# Designing a minibinder against FlgB

The target is the flagellar basal body rod protein FlgB from an Armatimonadota bacterium.

Target sequence: MTSEIFPDITSAALAKTLDAAAARQKTIANNIANVETPGFKRGTVSFESELRRVLDASTESEIREGLQKLTPIQETDYQSPSRPDGNNVNIDAEISDLARTSLKYRAAATLLENKTGMLRAAISEGKK

Starting binder: SEEIIIEKMKEAMDKIAKDMKGEDEEPKEEIVEFMGIIVEALAKQMGDDDAEELLEAYQEFVDKIL

The two are predicted to dock like this:
């Protein structure tokens, strides 16, 4: 396994994390837009447990295949308390979830920004 | 090289810890969990000494942010 392959798997995981965060932001925005819609059930996105499972695979080939197939799991939340109109959106909770998702997006983006530096340094060392 | 990867990870963790100043505990815990997933995956593909160094840097990050 070379350092080029090593950064490629990490970059793929980070790219998938950005995709999941974007999907979660869109889902939260949709929840907020439907705060007054009778009967509406908030959507959720889960990702991190699946990412951990994929990265725990035994071989690089299994990890790469798992990352390729990895998508955020979008579900409808029927468990949260509903108002009398059946809507279970809690606007304060959604705003908090959006803030947490935005921070995770920034963390993943920061790690991915450093990917260019990691790849560039590895190429330079190999060429010397 | 693994040394450059560790250096870049330390730089990223420092930046993230700075960005998290003033945030509530729950967002910090989520970031720590996410970082742990990435760090563990990287450490598994390093030599023992480099993996230990990365994990020590991660622990310092956790201590700084939480």
């Amino acid at each position: 396994m070379t350092s080029e392959i090593f950064p490629d798997i990490t970059s793929a995981a980070l790219a998938k994390t950005l995709d999941a965060a974007a999907a979660r932001q869109k889902t939260i925005a949709n929840n907020i837009a439907n705060v007054e819609t009778p009967g509406f059930k908030r959507g959720t996105v889960s990702f991190e447990s699946e990412l951990r499972r994929v990265l725990d695979a035994s071989t690089e080939s299994e990890i790469r295949e798992g990352l390729q197939k990895l998508t955020p799991i979008q579900e409808t939340d029927y468990q949260s308390p509903s108002r009398p109109d059946g809507n279970n959106v809690n606007i304060d909770a959604e705003i908090s979830d959006l803030a947490r998702t935005s921070l995770k997006y920034r963390a993943a983006a920061t790690l991915l920004e450093n990917k260019t530096g990691m790849l560039r340094a590895a190429i330079s060392e190999g060429k010397k | 090289s693994e040394e450059i990867i560790i250096e870049k990870m330390k730089e990223a963790m420092d930046k993230i810890a700075k960005d998290m100043k003033g945030e509530d505990e729950e967002p910090k815990e989520e970031i720590v969990e996410f970082m742990g997933i990435i760090v563990e995956a990287l450490a598994k593909q390093m030599g023992d000494d480099d993996a230990e160094e990365l994990l020590e840097a991660y622990q310092e990050f956790v201590d700084k942010i939480l």

Every structure and every effect on binding here is a computational prediction, not a measurement.

## Step 1

Problem: We mutate glutamine 45 to methionine in the binder's second helix, where the glutamine grazes target Ile9. True or false: the variant is predicted to bind less tightly than our baseline, the starting design.

Solution: False; predicted binding is roughly equal. Met45 rests against target Phe6 and Ile9, but this nonpolar contact apparently adds little. The baseline stays.

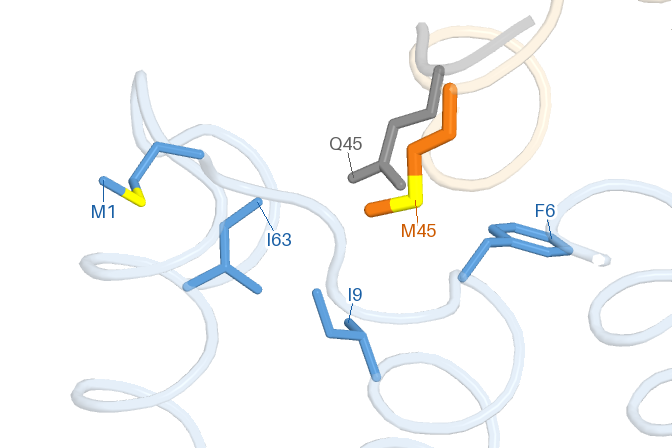
Glutamine 45 (gray) to methionine (orange), with target Met1, Phe6, Ile9 and Ile63 in blue. Each close-up shows one of several predicted models, with close polar atoms joined by dashes; the text goes by what most predictions agree on, which may be fewer bonds.

## Step 2

Problem: In the binder's first helix, Ala12 lightly touches target Thr110, Leu111 and Asn114. Is it correct to say that mutating alanine 12 to valine improves predicted binding?

Solution: Incorrect; the variant is predicted to underperform the baseline and is dropped. It cannot be placed reliably on the target, perhaps because branched valine needs more room than this spot offers.

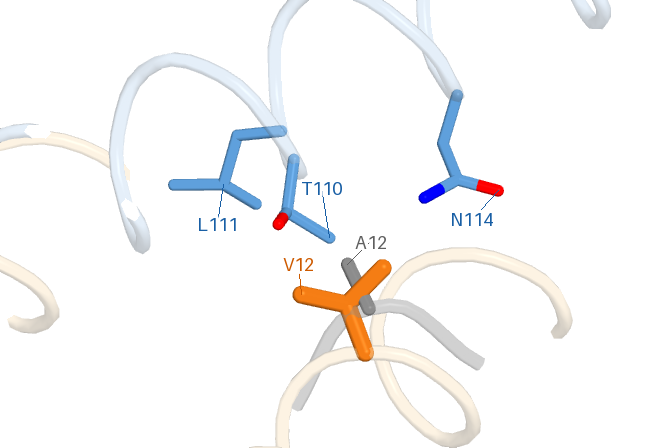
Alanine 12 to valine, with target Thr110, Leu111 and Asn114.

## Step 3

Problem: Binder Lys15, in the first helix, lies against target Thr110. Does mutating lysine 15 to arginine favour or disfavour binding?

Solution: It is predicted to do neither, so lysine stays. Arg15 hydrogen-bonds to target Asn114, probably an even trade of contacts between two long, positive side chains.

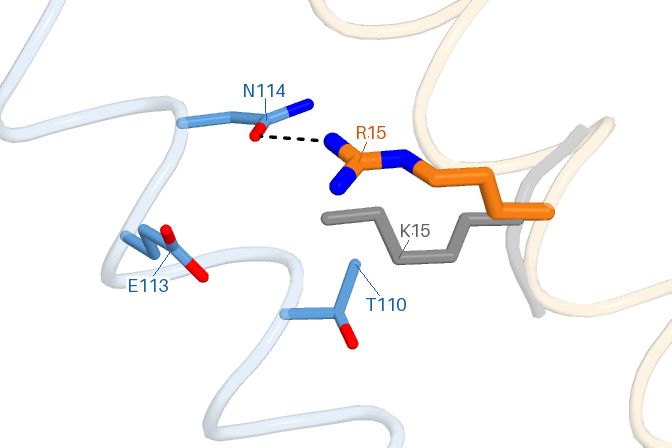
Lysine 15 to arginine, with target Thr110, Glu113 and Asn114.

## Step 4

Problem: We mutate alanine 12 to glycine and isoleucine 37 to histidine. Binder Ala12 skims target Thr110, Leu111 and Asn114, while Ile37, in the second helix, leans on target Leu51 and Arg52. True or false: the variant binds less tightly than the baseline.

Solution: True, it is predicted to bind less tightly, and we keep neither mutation. No dependable bound structure emerges. Glycine may loosen the helix, or histidine may pack poorly; the pair cannot tell us which.

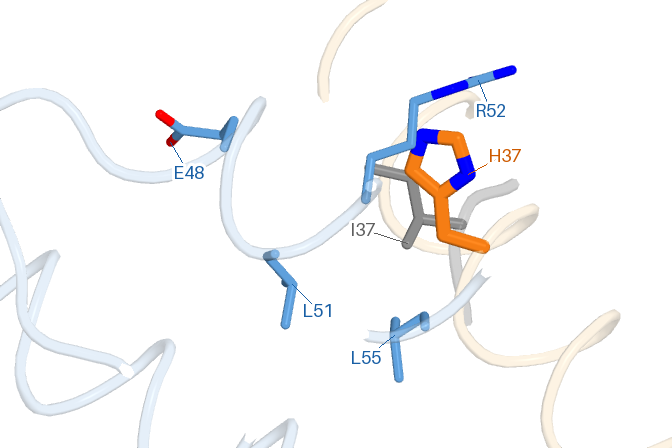
Isoleucine 37 to histidine, with target Glu48, Leu51, Arg52 and Leu55.

## Step 5

Problem: Binder Lys8, in the first helix, contacts target Met118 and makes a backbone hydrogen bond to target Asn114. Is it correct to say that the lysine 8 to glutamine variant outperforms the baseline?

Solution: Correct; it is predicted to bind far better and becomes the baseline. Gln8 keeps both contacts, adds another hydrogen bond to Asn114 and nestles against it, while binder Ala12 settles onto target Leu111. A neutral amide, able to donate and accept hydrogen bonds, likely suits the asparagine better than a charged amine does.

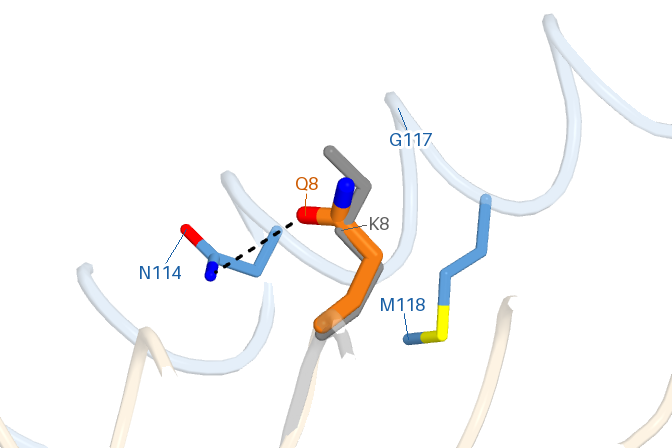
Lysine 8 to glutamine, with target Asn114, Gly117 and Met118.

## Step 6

Problem: Early in the binder's second helix, Pro27 sits against target Arg100. Does mutating proline 27 to aspartate favour or disfavour binding?

Solution: It disfavours predicted binding, so proline stays. Yet Asp27 touches target Arg100 and Leu103 and forms a salt bridge with the arginine, and binder Glu30 gains one with target Lys104. These contacts do not explain the loss; proline's rigidity may matter here.

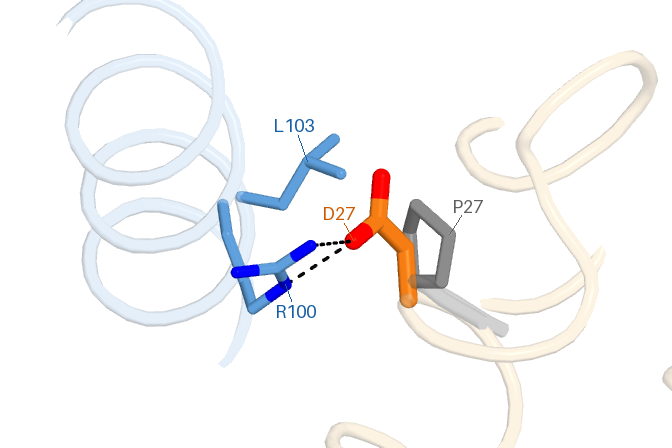
Proline 27 to aspartate, with target Arg100 and Leu103.

## Step 7

Problem: Binder Glu11, in the first helix, has no lasting contact with the target. True or false: the glutamate 11 to serine variant binds less tightly than the baseline.

Solution: False; computed binding is about equal, and the baseline stands. Ser11 only brushes target Asn114, suggesting a peripheral position. Elsewhere, binder Leu42 gains contact with target Phe6 as binder Ala12 eases off target Leu111.

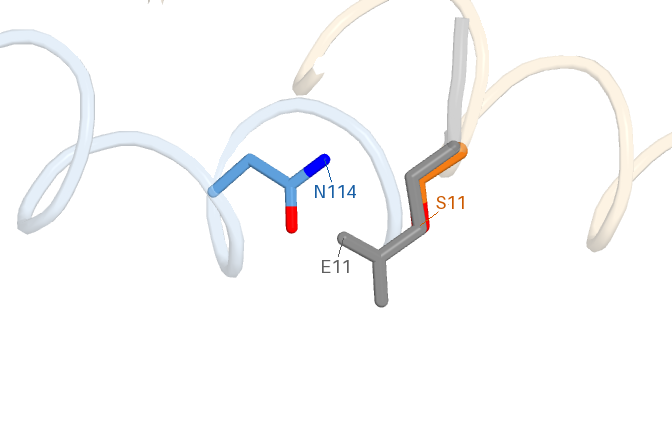
Glutamate 11 to serine, with target Asn114.

## Step 8

Problem: Binder Glu33, in the second helix, forms a salt bridge with target Arg52. Is it correct to say that the glutamate 33 to arginine variant outperforms the baseline?

Solution: Incorrect; it is predicted to underperform and is set aside. Arg33 hardly reaches Arg52. The likely cost is replacing an attractive pair with two positive charges.

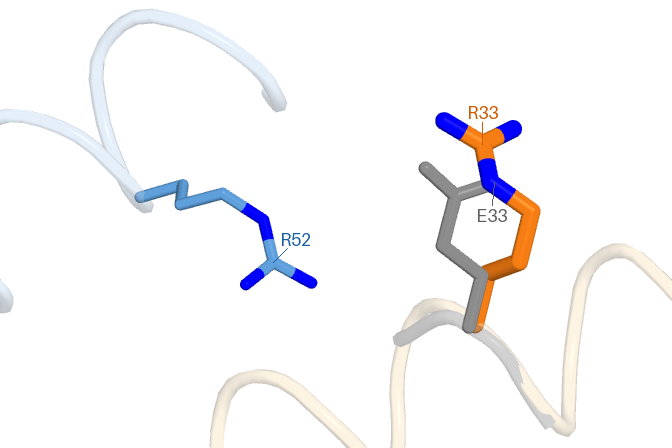
Glutamate 33 to arginine, with target Arg52.

## Step 9

Problem: In the current baseline, binder Gln45 hydrogen-bonds to target Thr10. Does mutating glutamine 45 to arginine favour or disfavour binding?

Solution: It disfavours modelled binding, so glutamine stays. Arg45 loses that bond and merely skims target Ala57 and Ile63. Gains elsewhere, including a salt bridge from binder Glu26 to target Arg100, do not compensate. Since methionine is tolerated here, the trouble may be a charge beside a largely nonpolar patch.

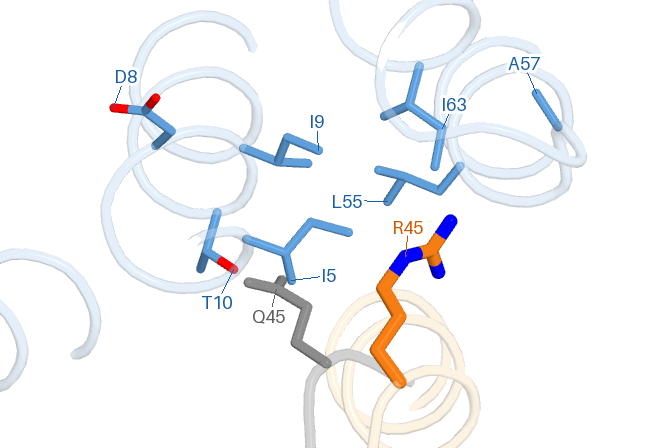
Glutamine 45 to arginine, with target residues including Ile9, Thr10, Ala57 and Ile63.

## Step 10

Problem: We mutate serine 1 to lysine and isoleucine 16 to valine. Ser1, at the binder's tip, grazes target Glu125; Ile16, in its first helix, presses on target Ala107 and Thr110. True or false: the variant binds less tightly than the baseline.

Solution: True; predicted binding is far weaker, and both mutations are discarded. The bound arrangement is too uncertain to read contacts from. Shorter valine might leave a gap, but the change at the tip could equally be responsible.

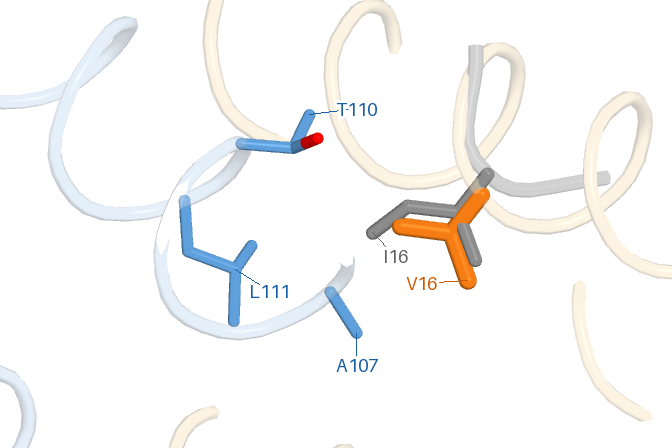
Isoleucine 16 to valine, with target Ala107, Thr110 and Leu111.

## Step 11

Problem: Binder Glu40, in the second helix, makes a salt bridge with target Arg52. Is it correct to say that the glutamate 40 to lysine variant outperforms the baseline?

Solution: Incorrect; predicted performance is on par, and glutamate stays. Lys40 pairs with target Asp56 instead, and binder Lys15 gains a hydrogen bond to target Asn114. With both charges within reach, position 40 seems simply to swap partners.

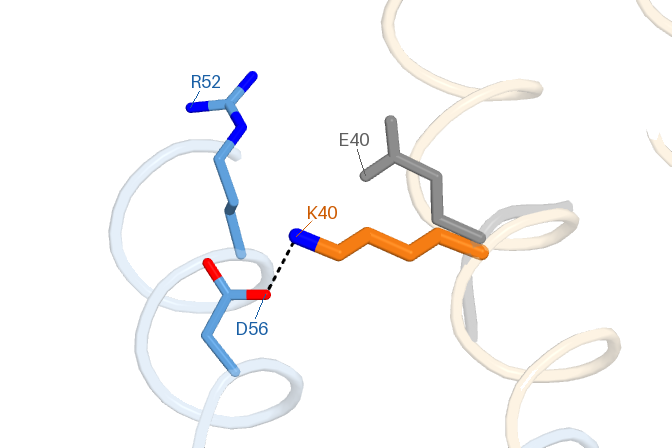
Glutamate 40 to lysine, with target Arg52 and Asp56.

## Step 12

Problem: Binder Phe34, midway along the second helix, contacts target Thr17, Ala108 and Leu111. Does mutating phenylalanine 34 to asparagine favour or disfavour binding?

Solution: It strongly disfavours predicted binding, so phenylalanine stays. The variant finds no convincing placement. A small polar amide probably cannot fill the nonpolar space between target helices that the ring occupies.

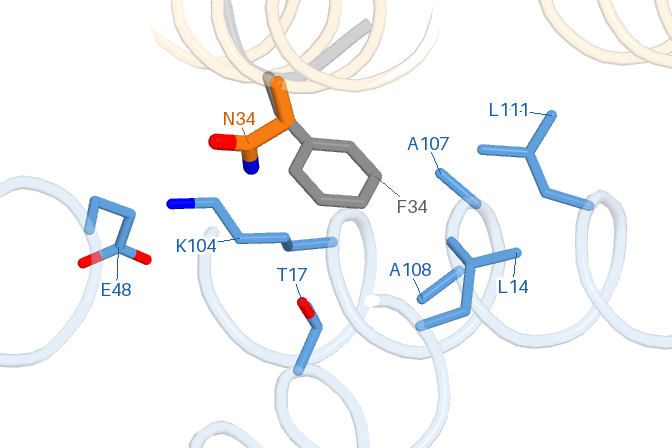
Phenylalanine 34 to asparagine, overlaid on the baseline's pose, with target residues including Thr17, Ala108 and Leu111.

## Step 13

Problem: We mutate serine 1 to valine, where the binder's serine just reaches target Glu125. True or false: the variant binds less tightly than the baseline.

Solution: True, it is predicted to bind far less tightly and is dropped. Val1 holds no stable target contact, but losing so faint a touch does not explain so large an effect. Serine often caps the start of a helix, a role that both valine and the lysine of step 10 would probably fill poorly.

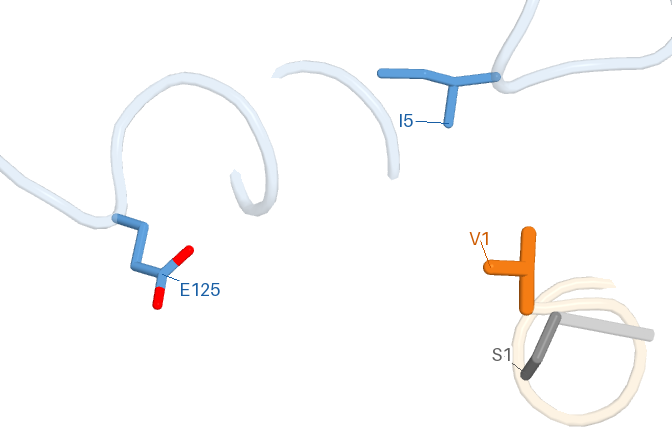
Serine 1 to valine, with target Ile5 and Glu125.

## Step 14

Problem: We mutate isoleucine 4 to valine and isoleucine 37 to methionine. Binder Ile4, in the first helix, rests on target Met118 and Ala121, and binder Ile37 on target Leu51 and Arg52. Is it correct to say that this variant outperforms the baseline?

Solution: Correct; it is predicted to bind better, and both mutations enter the baseline. Val4 only grazes its two neighbours, while Met37 lies along Arg52. These sparser contacts do not account for the gain, and neither mutation can be credited alone.

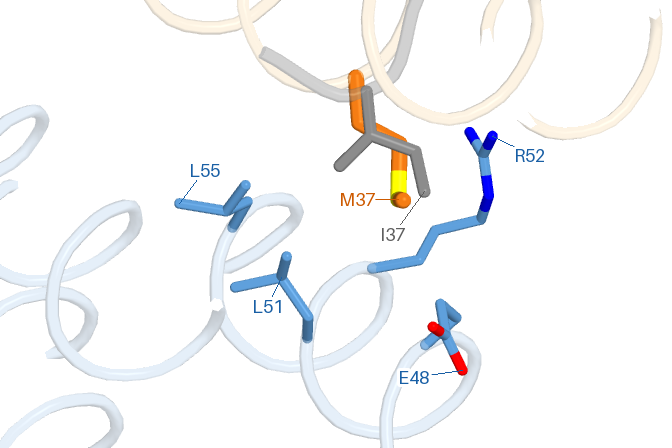
Isoleucine 37 to methionine, with target Glu48, Leu51, Arg52 and Leu55.

## Step 15

Problem: Binder Ala41, in the second helix, makes light contact with target Leu55. Does mutating alanine 41 to leucine favour or disfavour binding?

Solution: It favours predicted binding and joins the baseline. Leu41 fits against target Ile9, Thr10, Leu55 and Ile63, likely filling a hydrophobic hollow that alanine leaves open. Binder Gln45 also settles onto target Ile9, and binder Lys15 and Glu26 gain salt bridges with target Glu113 and Arg100, respectively.

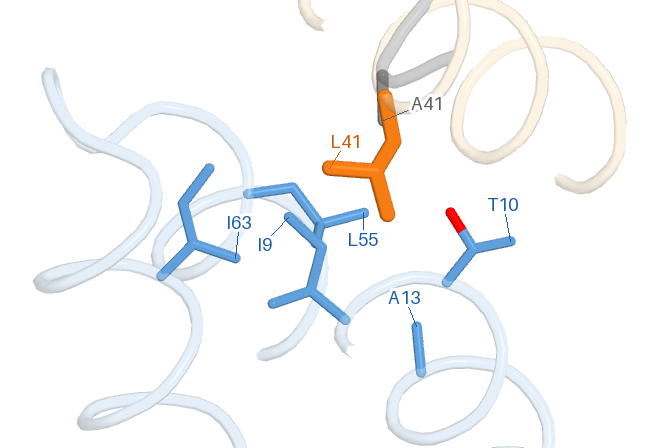
Alanine 41 to leucine, with target Ile9, Thr10, Ala13, Leu55 and Ile63.

## Step 16

Problem: In the binder's second helix we mutate glutamate 26 to isoleucine and lysine 44 to isoleucine. Glu26 has a salt bridge with target Arg100, and Lys44 hydrogen-bonds to the backbone of target Leu55. True or false: the variant binds less tightly than the baseline.

Solution: True; computed binding is far weaker, and the baseline stands. Ile26 lies against target Ala99, Arg100 and Leu103, while Ile44 scarcely meets target Glu60 and Ile63. The lost polar links may outweigh this packing and new contacts by binder Glu30 and Met37, though we cannot separate the two mutations.

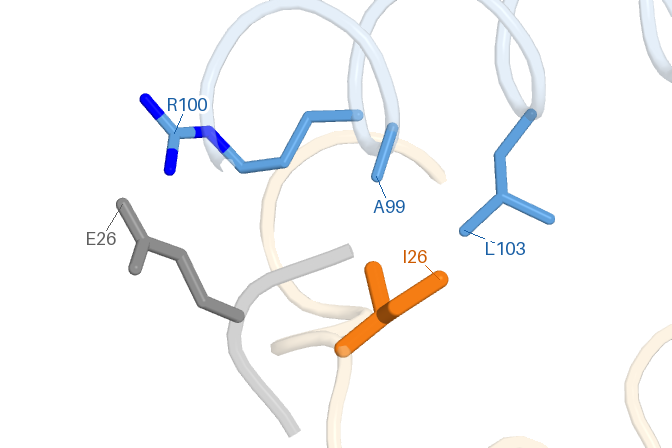
Glutamate 26 to isoleucine, with the old binder overlaid on the new pose beside target Ala99, Arg100 and Leu103.

## What does FlgB want from a binder?

The best design comes from step 15 and is predicted to bind far better than the start. It carries isoleucine 4 to valine, lysine 8 to glutamine, isoleucine 37 to methionine and alanine 41 to leucine.

Final binder: SEEVIIEQMKEAMDKIAKDMKGEDEEPKEEIVEFMGMIVELLAKQMGDDDAEELLEAYQEFVDKIL

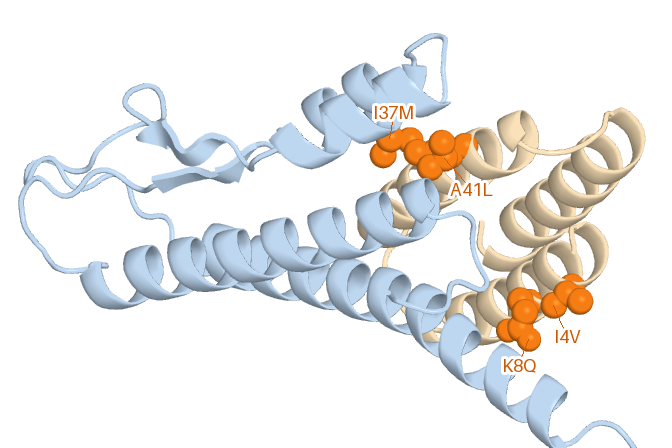
The final complex, with the target pale blue, the binder pale orange and the mutated side chains as orange spheres.

The predictions favour a hydrophobic face spanning two binder helices. Its best-supported anchors are aromatic Phe34, against target Thr17, Ala108 and Leu111, and aliphatic Leu41, among target Ile9, Leu55 and Ile63. Binder Met9, Ile16, Met35 and Ile38 extend that face in the model, though none is tested alone. Val4 and Met37 are favoured as a pair.

Around this core, the predictions favour a neutral amide at binder position 8, facing target Asn114, and glutamate over arginine at 33, near target Arg52. They also support keeping binder Ser1, Ala12 and Pro27, and Glu26 and Lys44 taken together. Positions 11, 15 and 40 tolerate the mutations tried.

They argue against a small polar residue at 34, valine at 1 or 12, aspartate at 27 and arginine at 33 or 45. Extra contacts alone do not ensure better predicted binding.